The target, dihydrofolate reductase from Alphaproteobacteria: MPLFRAYMAVSADGYIARTDGSVDWLHDYDPVDFGYNDFYAGLGHIVMGRASYEQARGFGPDWHYAGKPCTVVTSQALSDLPAGVRTHPADFAALAQDLRQTTQGDVWLFGGAQLWAGFLSAGAVDRFELYVIPTLLGQGMPLLPKSQDVRLALHESETLTRGVMKLVYNVV

The starting binder, a nanobody of 116 residues: EVQLVESGGGLVQAGGSLRLSCAASGSIKGVMSEGWYRQAPGKQRVVVASIILGVIKIYSNSVKGRFTISRDNAKNTVYLQMNSLKPEDTAVYYCWLAPAGEPPYWGQGTQVTVSS

Co-folded model of the target and the binder:
Amino acid sequence: MPLFRAYMAVSADGYIARTDGSVDWLHDYDPVDFGYNDFYAGLGHIVMGRASYEQARGFGPDWHYAGKPCTVVTSQALSDLPAGVRTHPADFAALAQDLRQTTQGDVWLFGGAQLWAGFLSAGAVDRFELYVIPTLLGQGMPLLPKSQDVRLALHESETLTRGVMKLVYNVV
Amino acid sequence: EVQLVESGGGLVQAGGSLRLSCAASGSIKGVMSEGWYRQAPGKQRVVVASIILGVIKIYSNSVKGRFTISRDNAKNTVYLQMNSLKPEDTAVYYCWLAPAGEPPYWGQGTQVTVSS
Repeated sequence: MPLFRAYMAVSADGYIARTDGSVDWLHDYDPVDFGYNDFYAGLGHIVMGRASYEQARGFGPDWHYAGKPCTVVTSQALSDLPAGVRTHPADFAALAQDLRQTTQGDVWLFGGAQLWAGFLSAGAVDRFELYVIPTLLGQGMPLLPKSQDVRLALHESETLTRGVMKLVYNVV
Repeated sequence: EVQLVESGGGLVQAGGSLRLSCAASGSIKGVMSEGWYRQAPGKQRVVVASIILGVIKIYSNSVKGRFTISRDNAKNTVYLQMNSLKPEDTAVYYCWLAPAGEPPYWGQGTQVTVSS
């Protein structure tokens, strides 16, 4: 069965970005190995919200995720989609059911917060893989929007270089 | 008004190493992504390596295990360490950088030639 996985860096005080969306605070941690290559190699599908898709289109001259099927959750018609990219309405239960039946490998719930909240409400987030950065931002974009409590069980933890902590939680 | 200046290219024997540098000048408000492309004679420009959001490093299959991309934030410089070079790595190497909310910038290119 595919696992539906979130994968993100987070400040020690719980933020994923500054209030303006900037991630400049991550640049000093360039030497740290966040395990991206192994994480990415295990994926069979990527799911993005509309805003995250637009951000990802700007990551470089080419679409960086061309080797993986990708679903963008939106009600709007999008033009000029890269090869392997499709849209799906915000019926998270239906999308999760489809992907659990058809995906070889894991599903990356890329973001953002509305996407994660939608999949959480549908009971369709299996794992949070967090890289806790030893920085206090004081304010920023929180890991999740206001929502109900979600219980986690620790699956794995590891101390990385430069004081970064890898924490892998299963959603219970 | 961001300018990207590549350096470190040159002629090297197969099996050797080179380190390319891409220094950015001007005011940059936040780097969303950056990386290296290369263009071999008579071929299309193709991606070599990228850094996404400061921490995600992506490599083309032809260079995995041999090339390493890194960033020195204090110097505003991106590096490409190229080890175990092969003649097929011969190309002009271009750096690029995409700041938040702006189109990407490109460097002018630096030649890398790997002899047999």

The site on the target combined a loop and helix running from D20 to D30, an aromatic patch around F59, H64 and Y65, the nearby rings of F34 and Y36, and strand residues Y7, M8, A9, W108 and F110. All structures and binding effects described here were computed, not measured. Numbering is sequential along each chain and follows no antibody scheme.

The starting nanobody met this site largely through CDR2. Its I52, L53, V55, I56 and I58 lay against mostly aromatic target side chains, and its K57 formed a salt bridge with target D30. CDR1 reached target H27, Q55 and F59, while binder Y37, W96 and W106 gathered around target P61. Each round altered the best design so far, called the parent, and was judged against it.

In the first round, G54L was predicted to leave binding about the same. The CDR2 glycine had only grazed target L26, H27 and D30, whereas leucine rested against target D24 and H27. Binder R45 gained a salt bridge to target D62, but binder V31, R71 and N73 lost hydrogen bonds to target H27, D30 and D28, respectively. Gains and losses may have cancelled, and the change was not kept.

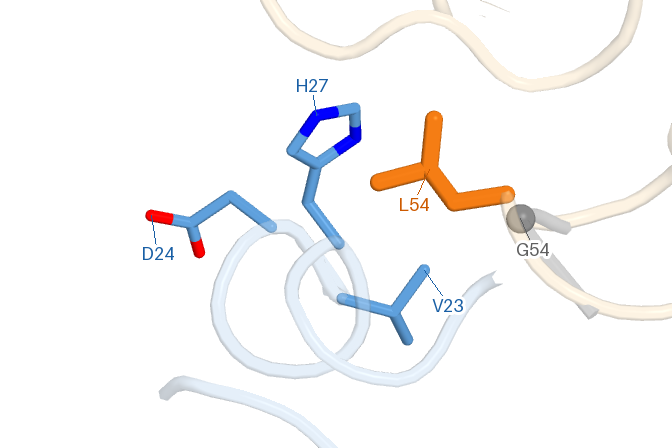
G54L beside target V23, D24 and H27, with the old side chain in gray, the new one in orange and target residues in blue. Each close-up shows one of several predicted models, with close polar atoms joined by dashes; some don't hold up in repeat predictions, and the text doesn't count them.

With V55I, predicted binding improved over the parent. Valine at this CDR2 position had touched target F34, and isoleucine reached target L26 as well. One more carbon probably filled the hydrophobic space better while preserving the branched shape. The change was carried forward.

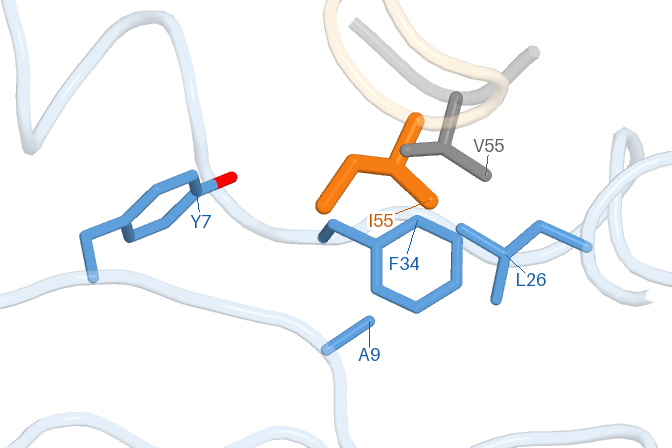
V55I among target Y7, A9, L26 and F34.

Modelled binding after G54A was stronger. Where glycine had scarcely met target L26 and H27, the alanine methyl group settled against both. Alanine also restricts the backbone more than glycine does, which may have steadied the loop. This design became the parent.

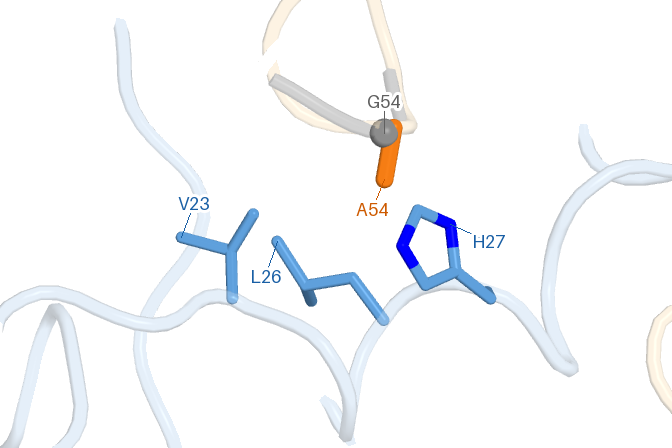
G54A next to target V23, L26 and H27.

Compared with that parent, A54N came out far weaker in the prediction. Asparagine still lay against target L26 and H27 and added a hydrogen bond to the backbone of target V23, but binder R71 lost its packing and backbone hydrogen bond with target D30. An amide is costly to strip of water, and the new bond may not have repaid that cost or the disturbance nearby. Alanine stayed.

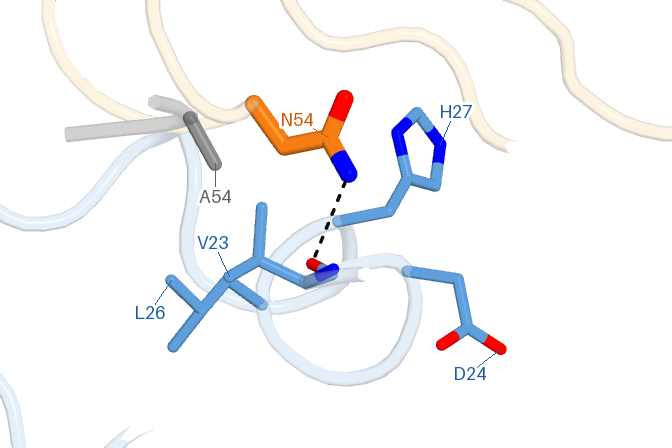
A54N with target V23, D24, L26 and H27.

With I55F introduced, the computed affinity held about steady. In this comparison isoleucine contacted target F34, while phenylalanine extended to target Y7, M8 and A9 too, and binder I56 also met target Y7. There seemed to be room for a ring, but the wider contact brought no clear benefit, so the parent kept isoleucine.

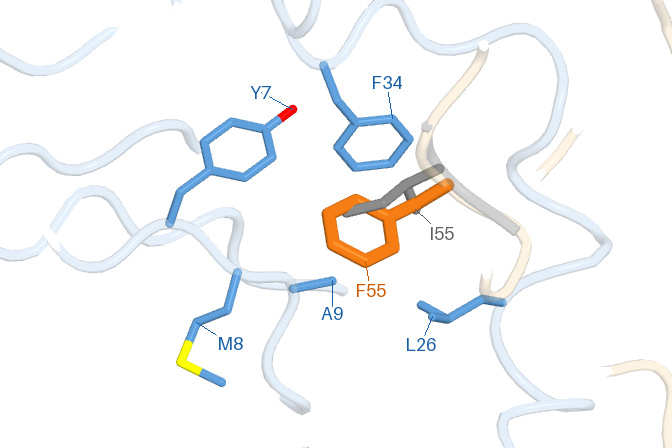
I55F among target Y7, M8, A9, L26 and F34.

The paired changes S33G and I52L were predicted to make a better binder than the parent. In CDR1, losing serine removed a hydrogen bond to the backbone of target F59 and left only a faint contact there. In CDR2, leucine kept isoleucine's contacts with target F59 and H64 and added target Y65. The neighbours adjusted too: binder L53 reached target F110, binder I55 reached target Y7, and binder M32 traded target Q55 for S22. Leucine branches farther from the backbone than isoleucine, which may have suited the aromatic patch, though this round alone could not divide the credit. Both changes were carried forward.

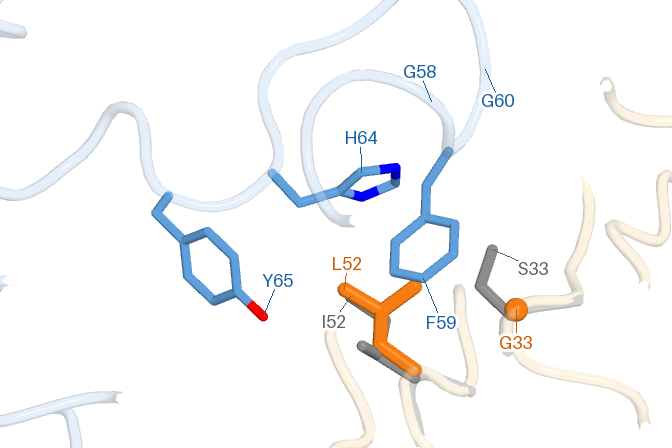
S33G and I52L near target G58, F59, G60, H64 and Y65.

In the next round, K57E was predicted to weaken binding greatly. Lysine had made a salt bridge with target D30 and a hydrogen bond to its backbone. Glutamate lost both and placed a negative charge beside the aspartate, so repulsion was a likely cause. Binder V31 also came away from target H27. The parent was retained.

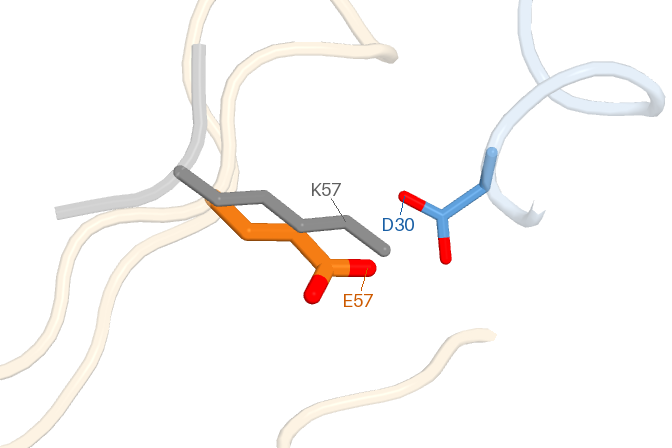
K57E facing target D30.

With M32L and E34M together, predicted binding deteriorated. Methionine in CDR1 had spread across target G21, S22, V23 and F59, whereas leucine gave up G21 and S22 and picked up target Q55. Binder E34 had only brushed target H27, and its replacement found no lasting partner. Binder V31 also lost its hold on target H27. The flexible methionine at 32 may have followed the target loop better, but neither change was tested alone, and neither was kept.

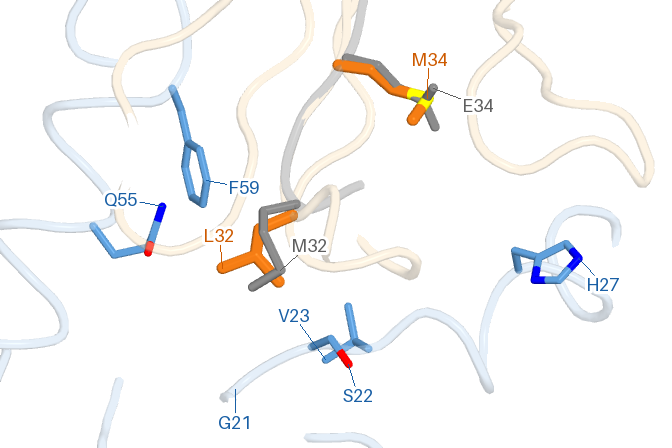
M32L and E34M with target G21, S22, V23, H27, Q55 and F59.

Modelled binding after G33T and L52F was far weaker. Threonine pressed on target F59, which glycine had hardly reached. Phenylalanine kept target F59 and H64 but lost leucine's contact with Y65, and binder V31 again parted from target H27. Enlarging two residues beside the same target ring may have crowded the interface, although the share of each was unknown. The pair was dropped.

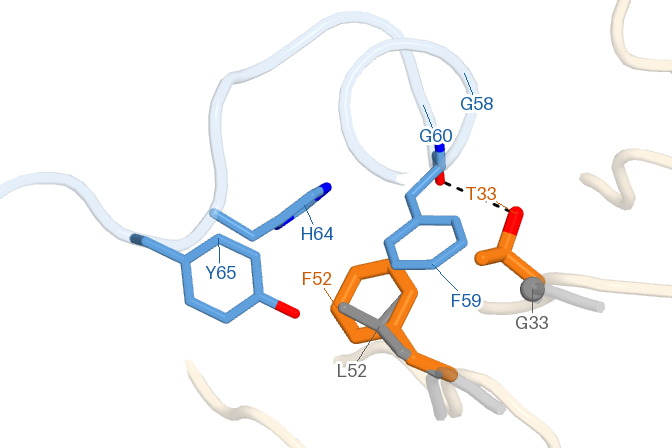
G33T and L52F near target G58, F59, G60, H64 and Y65.

Set against the parent, G33A was roughly equivalent in the prediction. The methyl group made fuller contact with target F59 than glycine had, while binder A98 in CDR3 lost contact with that ring. One contact apparently replaced another. Glycine remained.

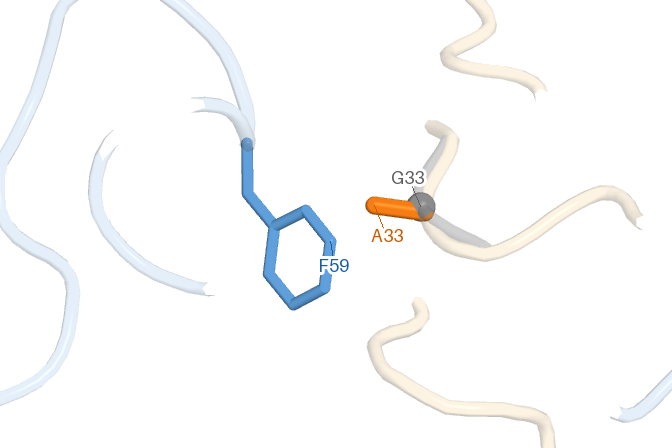
G33A beside target F59.

With K57F introduced, the computed affinity fell sharply. The ring lay against target D30 but replaced neither lysine's salt bridge nor its hydrogen bond. Binder I55 also slipped from target Y7 and A9, and binder V31 lost its hydrogen bond to target H27. Since a neutral residue and an acidic one both fared badly, the positive charge itself probably mattered. Lysine was retained.

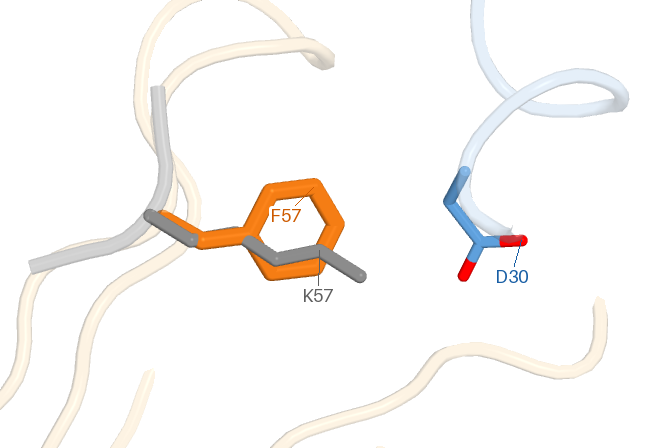
K57F facing target D30.

Together, L52Y and L53A were predicted to leave a much poorer binder. Tyrosine held target F59 and reached F110, but abandoned target H64 and Y65. Alanine lost the contact that binder L53 had made with target F110 and only skimmed target V23 and L26. Thinner packing across the aromatic patch was a plausible explanation, with either change possibly responsible. Neither went forward.

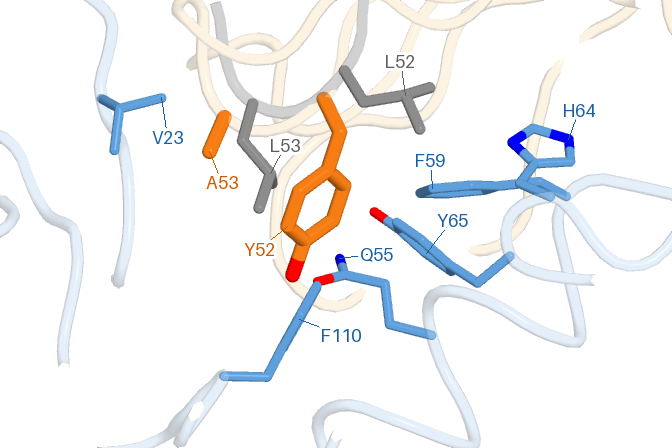
L52Y and L53A among target V23, Q55, F59, H64, Y65 and F110.

In the following round, S50Y with L53V was predicted to weaken binding severely. Serine had been at the edge of contact with target H64, and tyrosine both packed against it and formed a hydrogen bond to it. Valine touched target F59 in place of the F110 that leucine had reached, and binder V31 lost target H27. The shorter residue at 53, the bulk at 50, or both may have unsettled the fit. The parent stood.

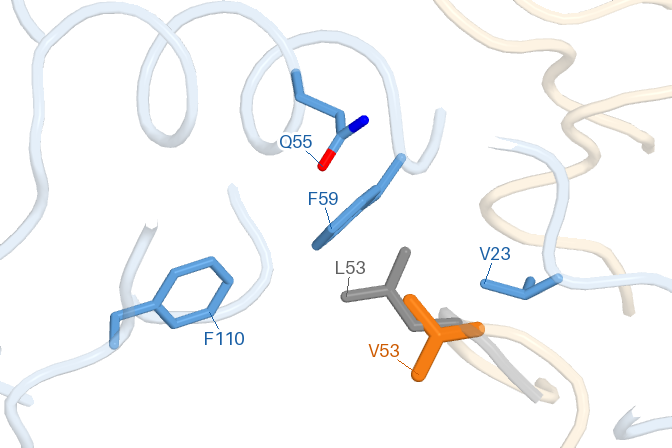
L53V with target V23, Q55, F59 and F110.

With L53Y alone, predicted binding stayed level with the parent. Tyrosine preserved leucine's contact with target F110, added packing against target Q55 and F59, and formed a hydrogen bond to that glutamine. Both residues tolerated at 53 could reach target F110, unlike alanine and valine, which suggested that reach mattered here. Leucine was kept.

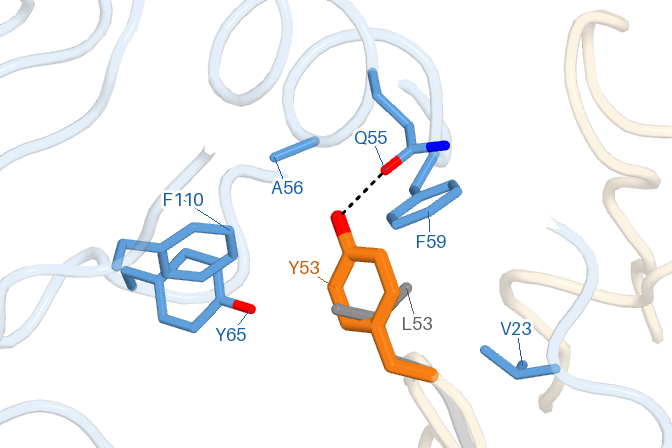
L53Y among target V23, Q55, A56, F59, Y65 and F110.

Modelled binding after I56Q was about the same. Like isoleucine, glutamine lay against target Y36 and W108, and it added a hydrogen bond to target Y65. The cost of burying an amide, or small losses such as binder I55 leaving target A9, may have offset that bond. The change was not adopted.

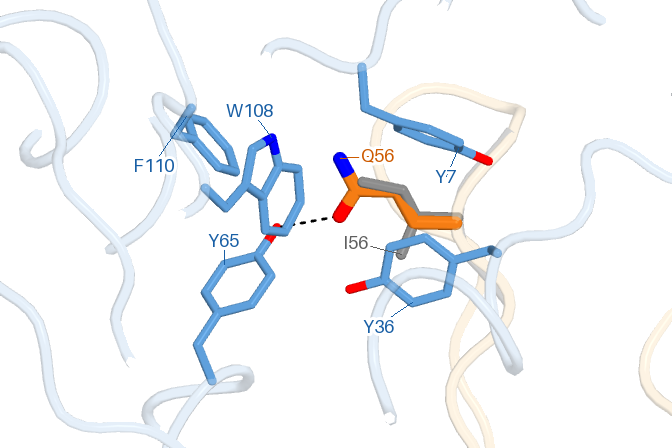
I56Q among target Y7, Y36, Y65, W108 and F110.

Relative to the parent, I58Y gave equivalent predicted binding. Isoleucine had spanned target Y36 and H64, while tyrosine kept only H64. Elsewhere, binder framework residue Y37 gained a hydrogen bond to the backbone of target F59 and a contact with target G60, perhaps in compensation. Isoleucine stayed.

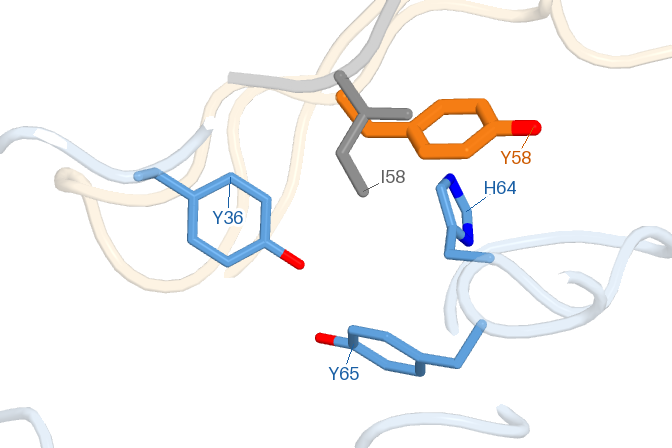
I58Y near target Y36, H64 and Y65.

With L52I introduced, the computed affinity fell. Restoring the starting residue preserved contact with target F59 and H64 but lost Y65. Binder M32 also left target S22 and V23, and binder V31 lost its hydrogen bond to target H27. Because binder G33 stayed in place, this round isolated position 52: the two side chains have the same atoms, so leucine's advantage probably lay in its shape. Leucine was retained.

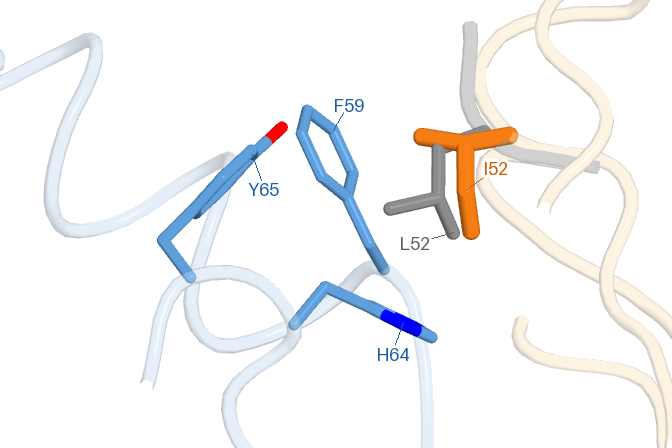
L52I beside target F59, H64 and Y65.

I55M was predicted to leave the binder about as good as the parent. Methionine covered the same target residues that isoleucine now did, Y7, M8, A9 and F34, and binder A54 regained contact with target H27. This pocket appeared to accept several hydrophobic shapes larger than valine. The parent was unchanged.

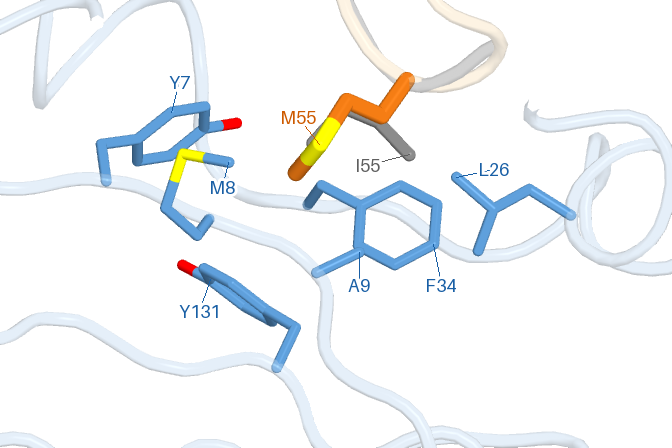
I55M among target Y7, M8, A9, L26, F34 and Y131.

The best design overall carried S33G, I52L, G54A and V55I. It was predicted to bind far better than the starting nanobody, and its interface was modelled with confidence.

The final sequence: EVQLVESGGGLVQAGGSLRLSCAASGSIKGVMGEGWYRQAPGKQRVVVASILLAIIKIYSNSVKGRFTISRDNAKNTVYLQMNSLKPEDTAVYYCWLAPAGEPPYWGQGTQVTVSS

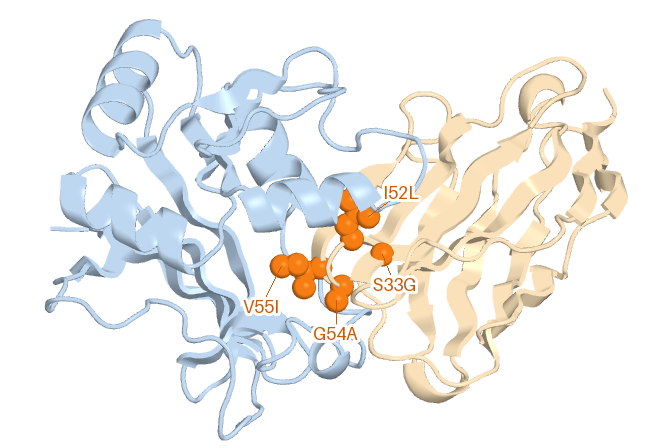
The final complex, with the target in pale blue, the binder in pale orange and the side chains that differ from the start as orange spheres.

The predictions favored a binder with a hydrophobic CDR2 and a positive charge opposite target D30. That charge came from lysine at binder position 57, where glutamate and phenylalanine were both very costly. Position 52 did best with leucine, spanning target F59, H64 and Y65. Position 53 accepted leucine or tyrosine, each long enough to reach target F110. Position 54 preferred alanine against target L26, with no gain from leucine and a heavy loss from asparagine. Position 55 favored a hydrophobic residue larger than valine against target Y7, M8, A9 and F34, with isoleucine, phenylalanine and methionine serving about equally.

Around that core, the predictions allowed glycine or alanine at binder position 33, glutamine at 56 and tyrosine at 58. They disfavored the pairs that put an aromatic ring at 52, shortened 53, or replaced binder M32 and E34. Many poorer designs lost the backbone hydrogen bond from binder V31 to target H27, so it seemed worth preserving, although one neutral change lost it too. Extra bulk or an extra hydrogen bond was no assurance of stronger predicted binding, and the gains came from small adjustments of side-chain size and shape.